# Mutating an antibody against an SPT4 homolog

The target is a homolog of transcription elongation factor SPT4 from Saliceae.

Target sequence: MGSAAAQIPTSFGHELRACLRCRLVKTYDQFRESGCENCPFFKMDEDHERVVDCTTPNFTGIISVMDPSRSWAARWLRIGRFVPGCYTLAVSEALPEDLQNLCEDERVPYIPPKRV

Its site centers on a helix spanning Trp72 to Leu77, flanked by strands carrying Ile63, Leu89 and Val91 and loops carrying Arg78, Arg81 and Pro113. The binder is an antibody Fv.

Starting design: VH: EVQLLESGGGLEQPGGSLRLSCVVSGFTFSDRMYNWVRQAPGKGLEWVAIIDYDGSETYHADSVKGRFTISRDDSKNTLFLQMNNLRAEDTAVYYCTTYHFDGSGKPSDFWGQGTLVTVSS VL: DIVMTQSPLSLPVSPGEPASISCRSTQSLLDFGLNFLDWYLQKPGQSPQLLIYLASNRASGVPDRFSGSGSGTYFTLKISRVEAEDFGVYYCVQFLTPPRTFGQGTKLEIK

Binder residues are marked HC (heavy chain) or LC (light chain), and unmarked residues are the target's. Numbering is sequential along each chain. All structures are model-generated, and all binding effects are computed from them, not measured.

## HC Asn35Trp and HC Tyr99Phe

What follows from reshaping two side chains beside Trp76?

Prediction: Predicted affinity holds steady. In CDR-H1, HC Trp35 packs against Trp76, which the asparagine only grazed, and HC Phe99 keeps the tyrosine's contact. HC Ile50 loses Trp76, however, so the packing may simply be redistributed.

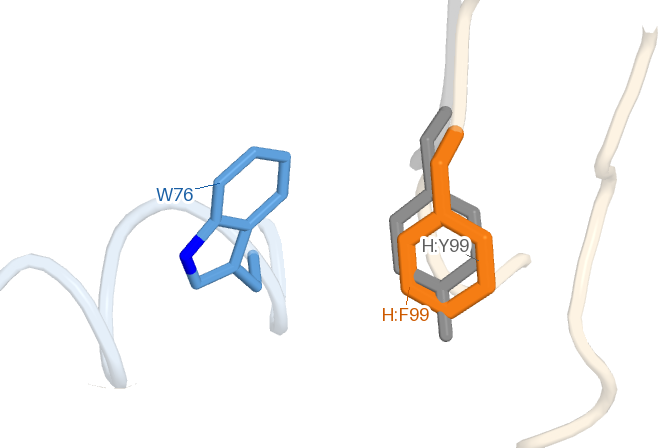
HC Tyr99Phe beside Trp76, with the old side chain gray, the new one orange and target residues blue. Here and below, any dashes link polar atoms that lie close in one sampled model; the discussion ignores those that don't recur across predictions.

## HC Phe101Ser and LC Leu96Trp

How does shrinking one side chain while enlarging another fare?

Prediction: The mutant ties with the running best. In CDR-H3, HC Ser101 still touches Leu77 and adds hydrogen bonding to Trp76 and Arg78, while HC Gly105 loses its backbone bond to Leu89. LC Trp96, like the leucine, only skims Trp72 and Ala73.

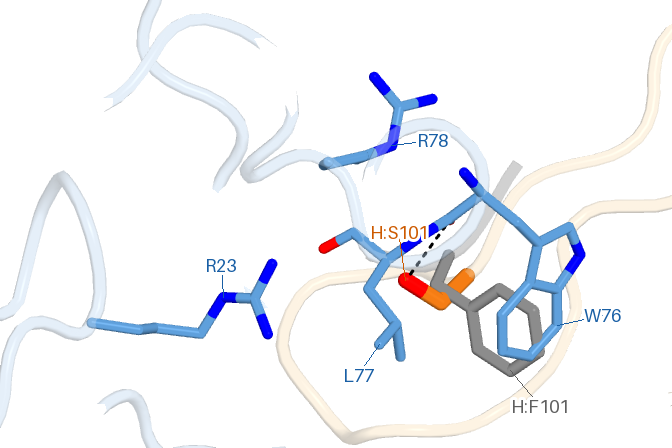
HC Phe101Ser with Trp76, Leu77 and Arg78.

## HC Asp31Glu

What does a longer acid do in CDR-H1?

Prediction: There is no predicted change. The salt bridge to Arg81 disappears, but the backbone hydrogen bond to Arg78 and the packing against Pro109 remain, suggesting that this bridge is dispensable.

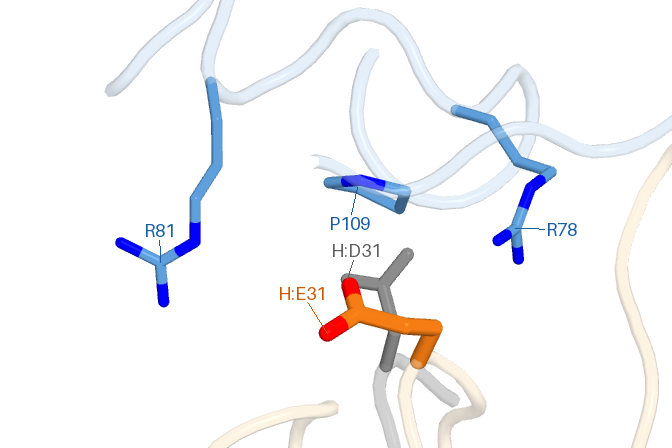
HC Asp31Glu with Arg78, Arg81 and Pro109.

## LC Leu34Thr and LC Leu96Val

What happens when two leucines are shortened?

Prediction: Predicted affinity falls. In CDR-L1, LC Leu34 rests against Leu89, which threonine hardly reaches. Position LC 96 stays peripheral, so lost hydrophobic packing is the likelier cause, though neither mutation is isolated.

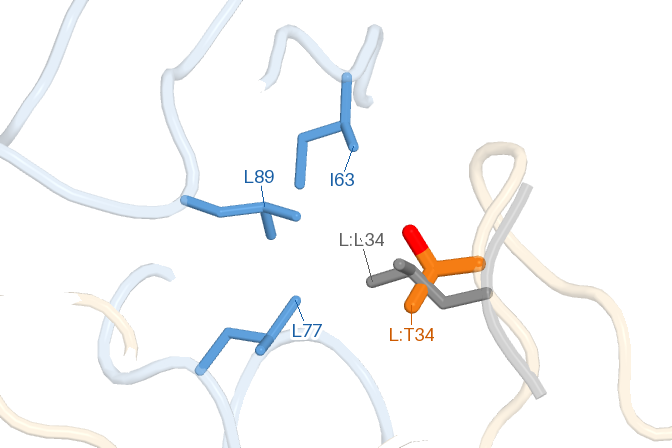
LC Leu34Thr with Ile63, Leu77 and Leu89.

## HC Ser104Lys and LC Phe95His

How do a lysine and a more polar ring suit the site?

Prediction: The pair comes out behind in the prediction. HC Lys104 touches Pro113, as serine did. In CDR-L3, LC His95 keeps the backbone hydrogen bond to Trp76, but both it and LC Arg100 stop packing there, plausibly weakening the hold on that ring.

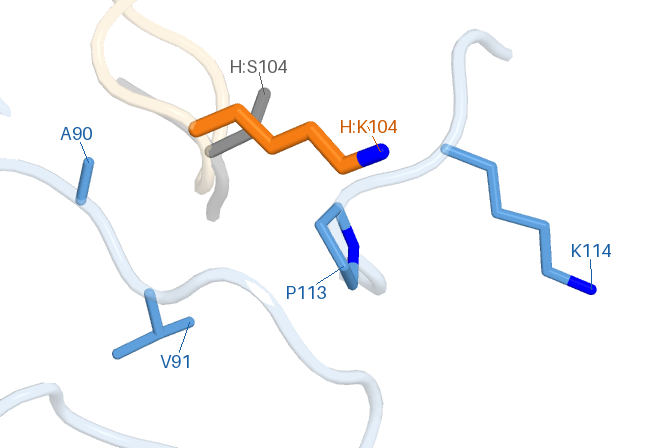
HC Ser104Lys with Val91, Pro113 and Lys114.

## LC Leu34Trp

What does a larger side chain do beside Leu89?

Prediction: It brings a predicted loss. Tryptophan keeps the leucine's contact with Leu89 and adds Ile63, so contacts alone do not explain this. Together with the threonine mutant, it suggests that leucine's size fits this patch.

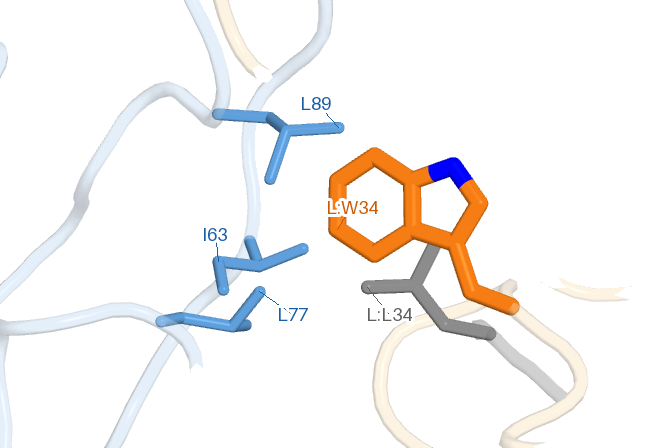
LC Leu34Trp with Ile63, Leu77 and Leu89.

## HC Ser108Glu and LC Asp31Glu

What do two glutamates at the rim change?

Prediction: Predicted affinity rises, and the mutant becomes the running best. LC Glu31 hydrogen-bonds to Ser71 and packs against Ala73, both of which the shorter aspartate only brushed. HC Glu108 brings negative charge near Arg78 and Lys114, where serine made no lasting contact. Either mutation could contribute.

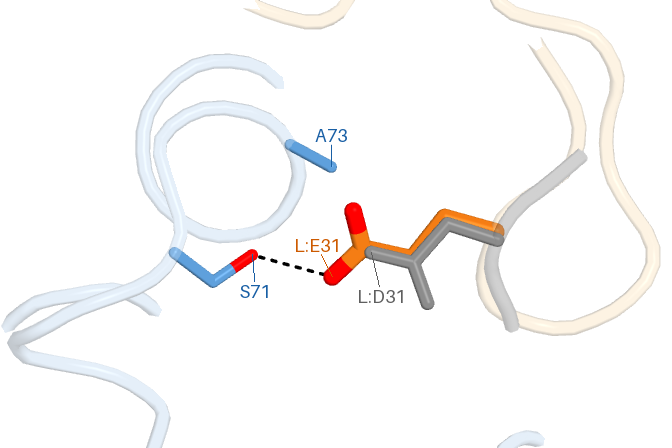
LC Asp31Glu with Ser71 and Ala73.

## HC Tyr34His and HC Ser104Gly

What follows from trimming side chains in CDR-H1 and CDR-H3?

Prediction: The mutant comes out ahead in the prediction, and both mutations are carried forward. Neither residue at HC 34 steadily contacts the target, and HC Gly104 gives up serine's packing against Pro113.

Their neighbors shift, however. HC Phe101 releases Trp76 and Leu77, HC Gly103 gains a backbone hydrogen bond to Pro112, HC Asp102 gains one to Arg78, and HC Asp54 pairs with Arg81. Glycine's flexibility may let the loop resettle, but its share cannot be separated from the histidine's.

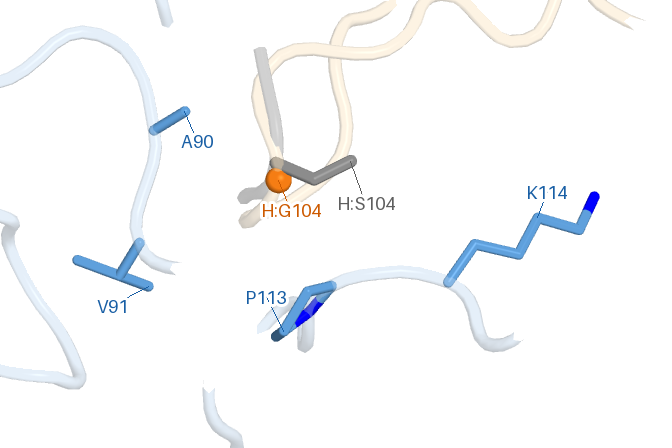
HC Ser104Gly with Ala90, Val91 and Pro113.

## HC Phe101Asp and HC Asp102Tyr

What if the aromatic and the acid trade places in CDR-H3?

Prediction: The predicted loss is large. HC Asp101 gains a salt bridge to Arg78, but HC Tyr102 lies against Leu77, abandoning the aspartate's contacts with Arg78, Pro113 and Lys114. HC Gly103 also loses its backbone bonds to Val91 and Pro112, which suggests a displaced loop.

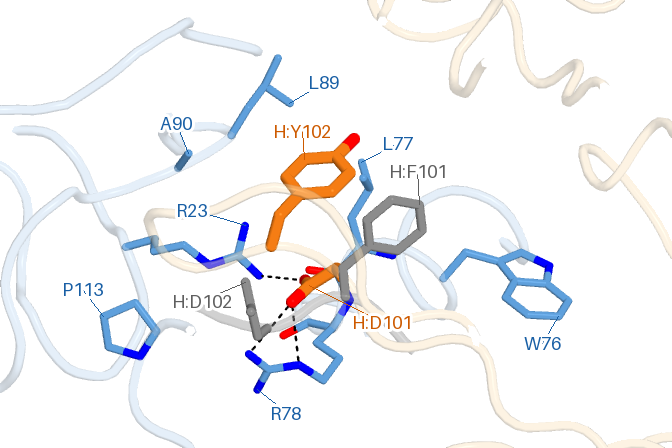
HC Phe101Asp and HC Asp102Tyr with Leu77, Arg78 and Pro113.

## LC Phe95His

How does this histidine fare alone?

Prediction: Predicted affinity drops. This time both the packing and the backbone bond to Trp76 persist, so no missing contact accounts for the result. Phenylalanine's larger, less polar ring probably suits the tryptophan better.

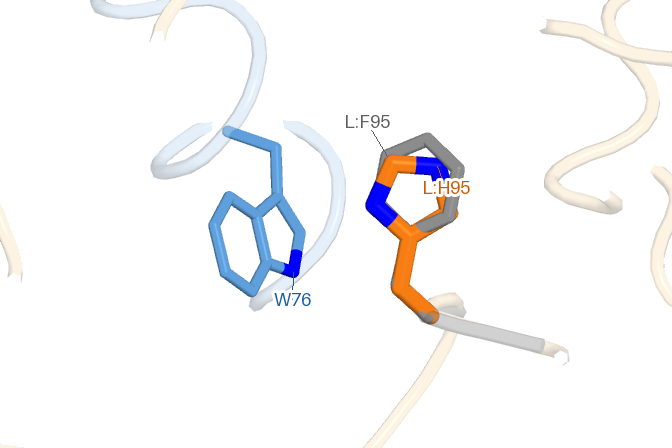
LC Phe95His beside Trp76.

## HC Phe101Leu and HC Gly104Lys

How does CDR-H3 respond to a leucine and a lysine?

Prediction: The mutant comes out far behind in the prediction. HC Leu101 touches Leu77 but loses the backbone bond to Arg78, and HC Lys104 packs against Pro113, which glycine only grazed. The HC Gly103 bond to Pro112 goes, as does a salt bridge that HC Glu108 makes with Lys114 in the running best. Added positive charge may disturb this basic region.

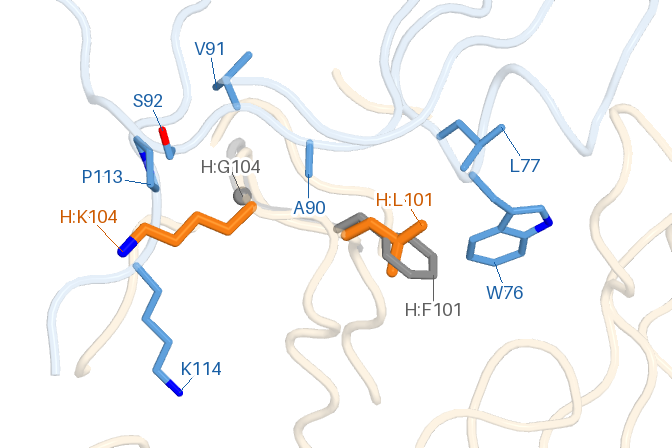
HC Phe101Leu and HC Gly104Lys with Leu77, Pro113 and Lys114.

## HC Met33Glu and HC Gly103Val

What comes of an acid against the helix and a valine in CDR-H3?

Prediction: The result is a predicted loss. HC Glu33 trades methionine's packing against Trp72, Arg75 and Trp76 for a salt bridge to Arg78. HC Val103 adds packing around Val91 and Pro113 but loses glycine's backbone bond to Pro112. Either trade could be costly.

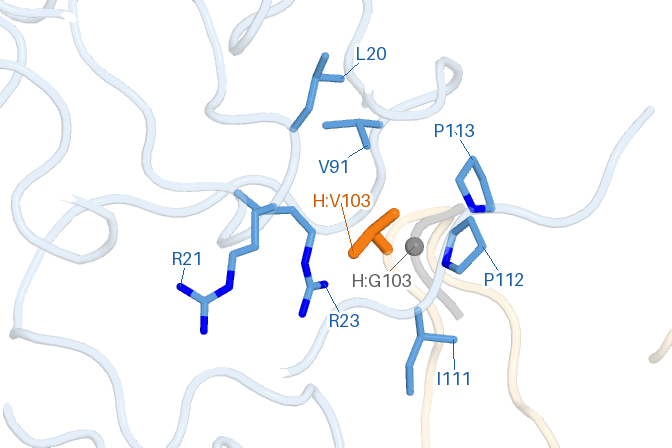
HC Gly103Val with Val91, Ile111, Pro112 and Pro113.

## HC Tyr53Gly and HC Phe101Ile

What happens when two aromatic rings are removed?

Prediction: Predicted affinity falls. In CDR-H2, glycine forfeits the tyrosine's packing against Arg75 and Arg81, and HC Met33 loses Trp72. HC Ile101 keeps the backbone bond to Arg78 and adds Leu77, making the missing tyrosine the likelier cause.

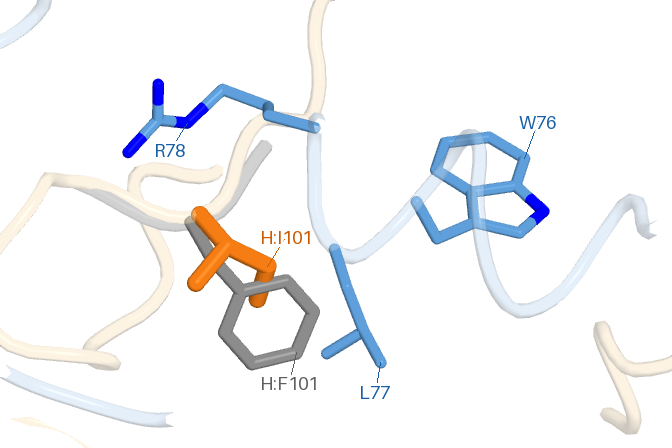
HC Phe101Ile with Trp76, Leu77 and Arg78.

## HC Phe101Trp and HC Gly104Tyr

What do bulkier aromatics do in CDR-H3?

Prediction: The mutant comes out level in the prediction. HC Trp101 newly reaches Leu77 and Leu89, while HC Tyr104 covers Val91, Pro112 and Pro113 and hydrogen-bonds to Tyr110. Lost bonds from HC Asp102 to Lys114 and HC Gly103 to Pro112 may cancel these additions.

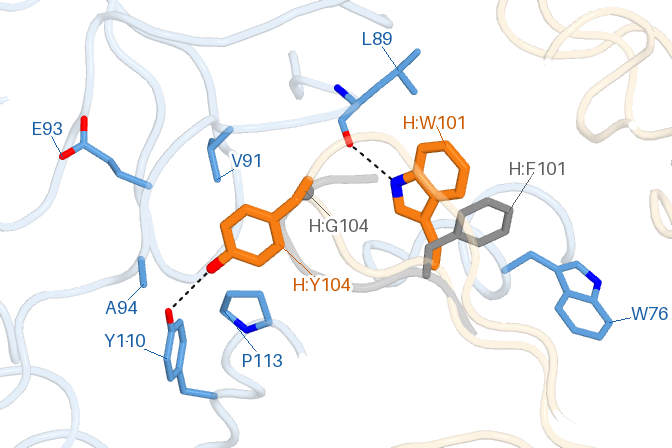
HC Phe101Trp and HC Gly104Tyr with Leu89, Val91, Tyr110 and Pro113.

## HC Gly104Glu and HC Gly105Leu

What if two adjacent glycines gain side chains?

Prediction: Predicted affinity is essentially unchanged. HC Glu104 packs against Ser92 and Pro113, while HC Leu105 only brushes Leu77, Leu89 and Ala90. Both glycines made just glancing contact, and the pair cannot distinguish neutral mutations from opposing ones.

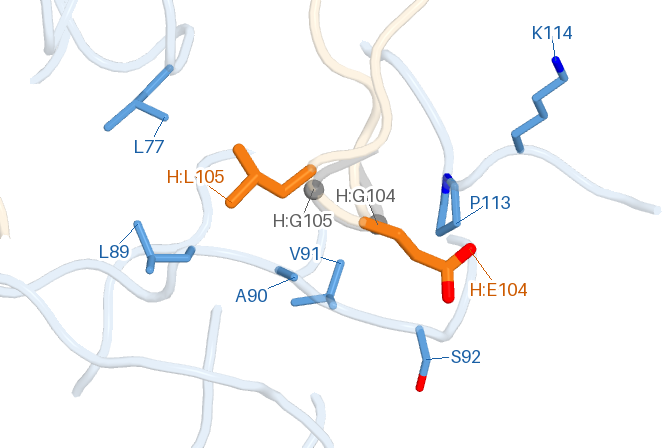
HC Gly104Glu and HC Gly105Leu with Leu89, Ser92 and Pro113.

## HC Tyr53Trp and HC Glu57Arg

How do a larger ring and a reversed charge in CDR-H2 fare?

Prediction: There is neither a predicted gain nor a loss. HC Trp53 keeps Arg75 and Arg81 and adds Gly80. HC Arg57 packs against Arg75, replacing a salt bridge with like charges, and HC Asp54 loses its bridge to Arg81. Extra packing may compensate, or these bridges may contribute little.

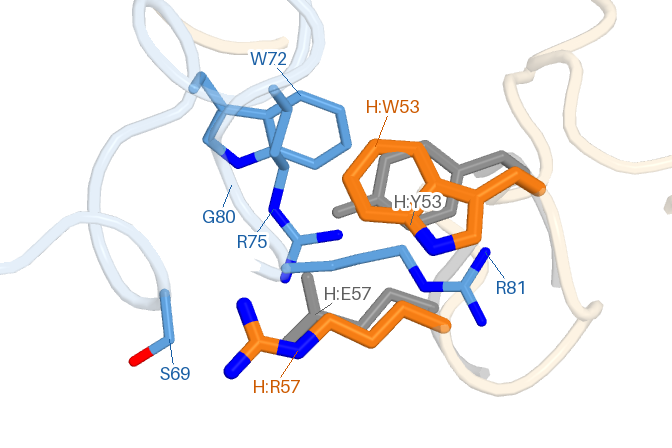
HC Tyr53Trp and HC Glu57Arg with Arg75, Gly80 and Arg81.

## HC Gly105Leu

What does this leucine do alone?

Prediction: It gives a predicted gain and becomes the running best. Like glycine, it only brushes Leu89 and Ala90, now also Leu77, and HC Asp102 loses its bond to Arg78. These contacts do not explain the gain, though leucine may shelter the hydrophobic patch or steady the loop. The earlier tie suggests that HC Glu104 offsets the benefit.

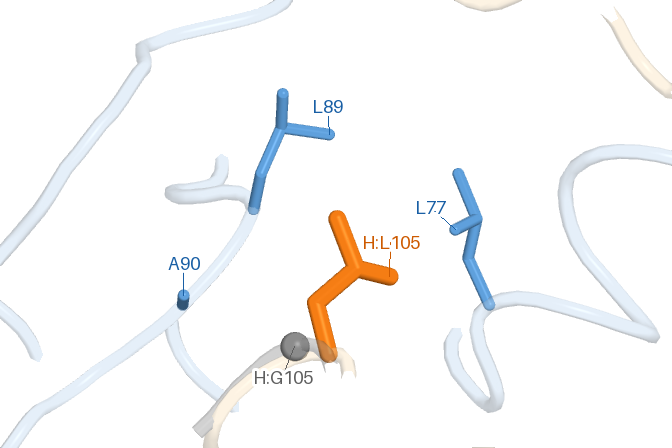
HC Gly105Leu with Leu77, Leu89 and Ala90.

## The final design

The overall best carries HC Tyr34His, HC Ser104Gly, HC Gly105Leu, HC Ser108Glu and LC Asp31Glu. It comes out far ahead of the start in the prediction, with a confidently modelled interface.

Final design: VH: EVQLLESGGGLEQPGGSLRLSCVVSGFTFSDRMHNWVRQAPGKGLEWVAIIDYDGSETYHADSVKGRFTISRDDSKNTLFLQMNNLRAEDTAVYYCTTYHFDGGLKPEDFWGQGTLVTVSS VL: DIVMTQSPLSLPVSPGEPASISCRSTQSLLEFGLNFLDWYLQKPGQSPQLLIYLASNRASGVPDRFSGSGSGTYFTLKISRVEAEDFGVYYCVQFLTPPRTFGQGTKLEIK

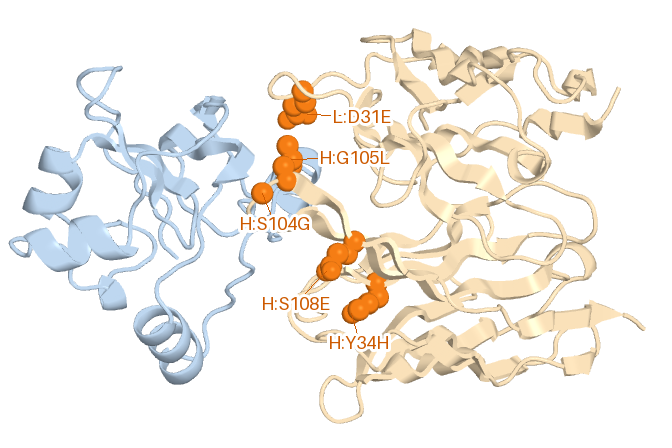
The final complex, with the target pale blue, the binder pale orange and the changed side chains as orange spheres.

## What this target wants

The predictions favor a largely hydrophobic hold on the helix. HC Met33, HC Ile50, an aromatic at HC 99 and LC Phe95 surround Trp76, while LC Phe32, LC Leu34 and LC Phe36 cover Leu77 and its neighbors. An aromatic at HC 53 lies against Arg81.

In CDR-H3, they favor HC Asp102 beside Pro113 and Lys114, HC Gly103 pairing with the target's backbone, glycine at HC 104 and leucine at HC 105. Position HC 101 accepts serine or tryptophan in some combinations. At the rim, LC Glu31 near Ser71 and HC Glu108 near Lys114 are favored as a pair.

The predictions argue against histidine at LC 95, resizing LC Leu34, and combinations that strip the HC 53 ring or disrupt CDR-H3's backbone bonds without compensation. Both mutants with a new salt bridge to Arg78 show predicted losses, so that bridge does not appear worth sacrificing packing or loop fit.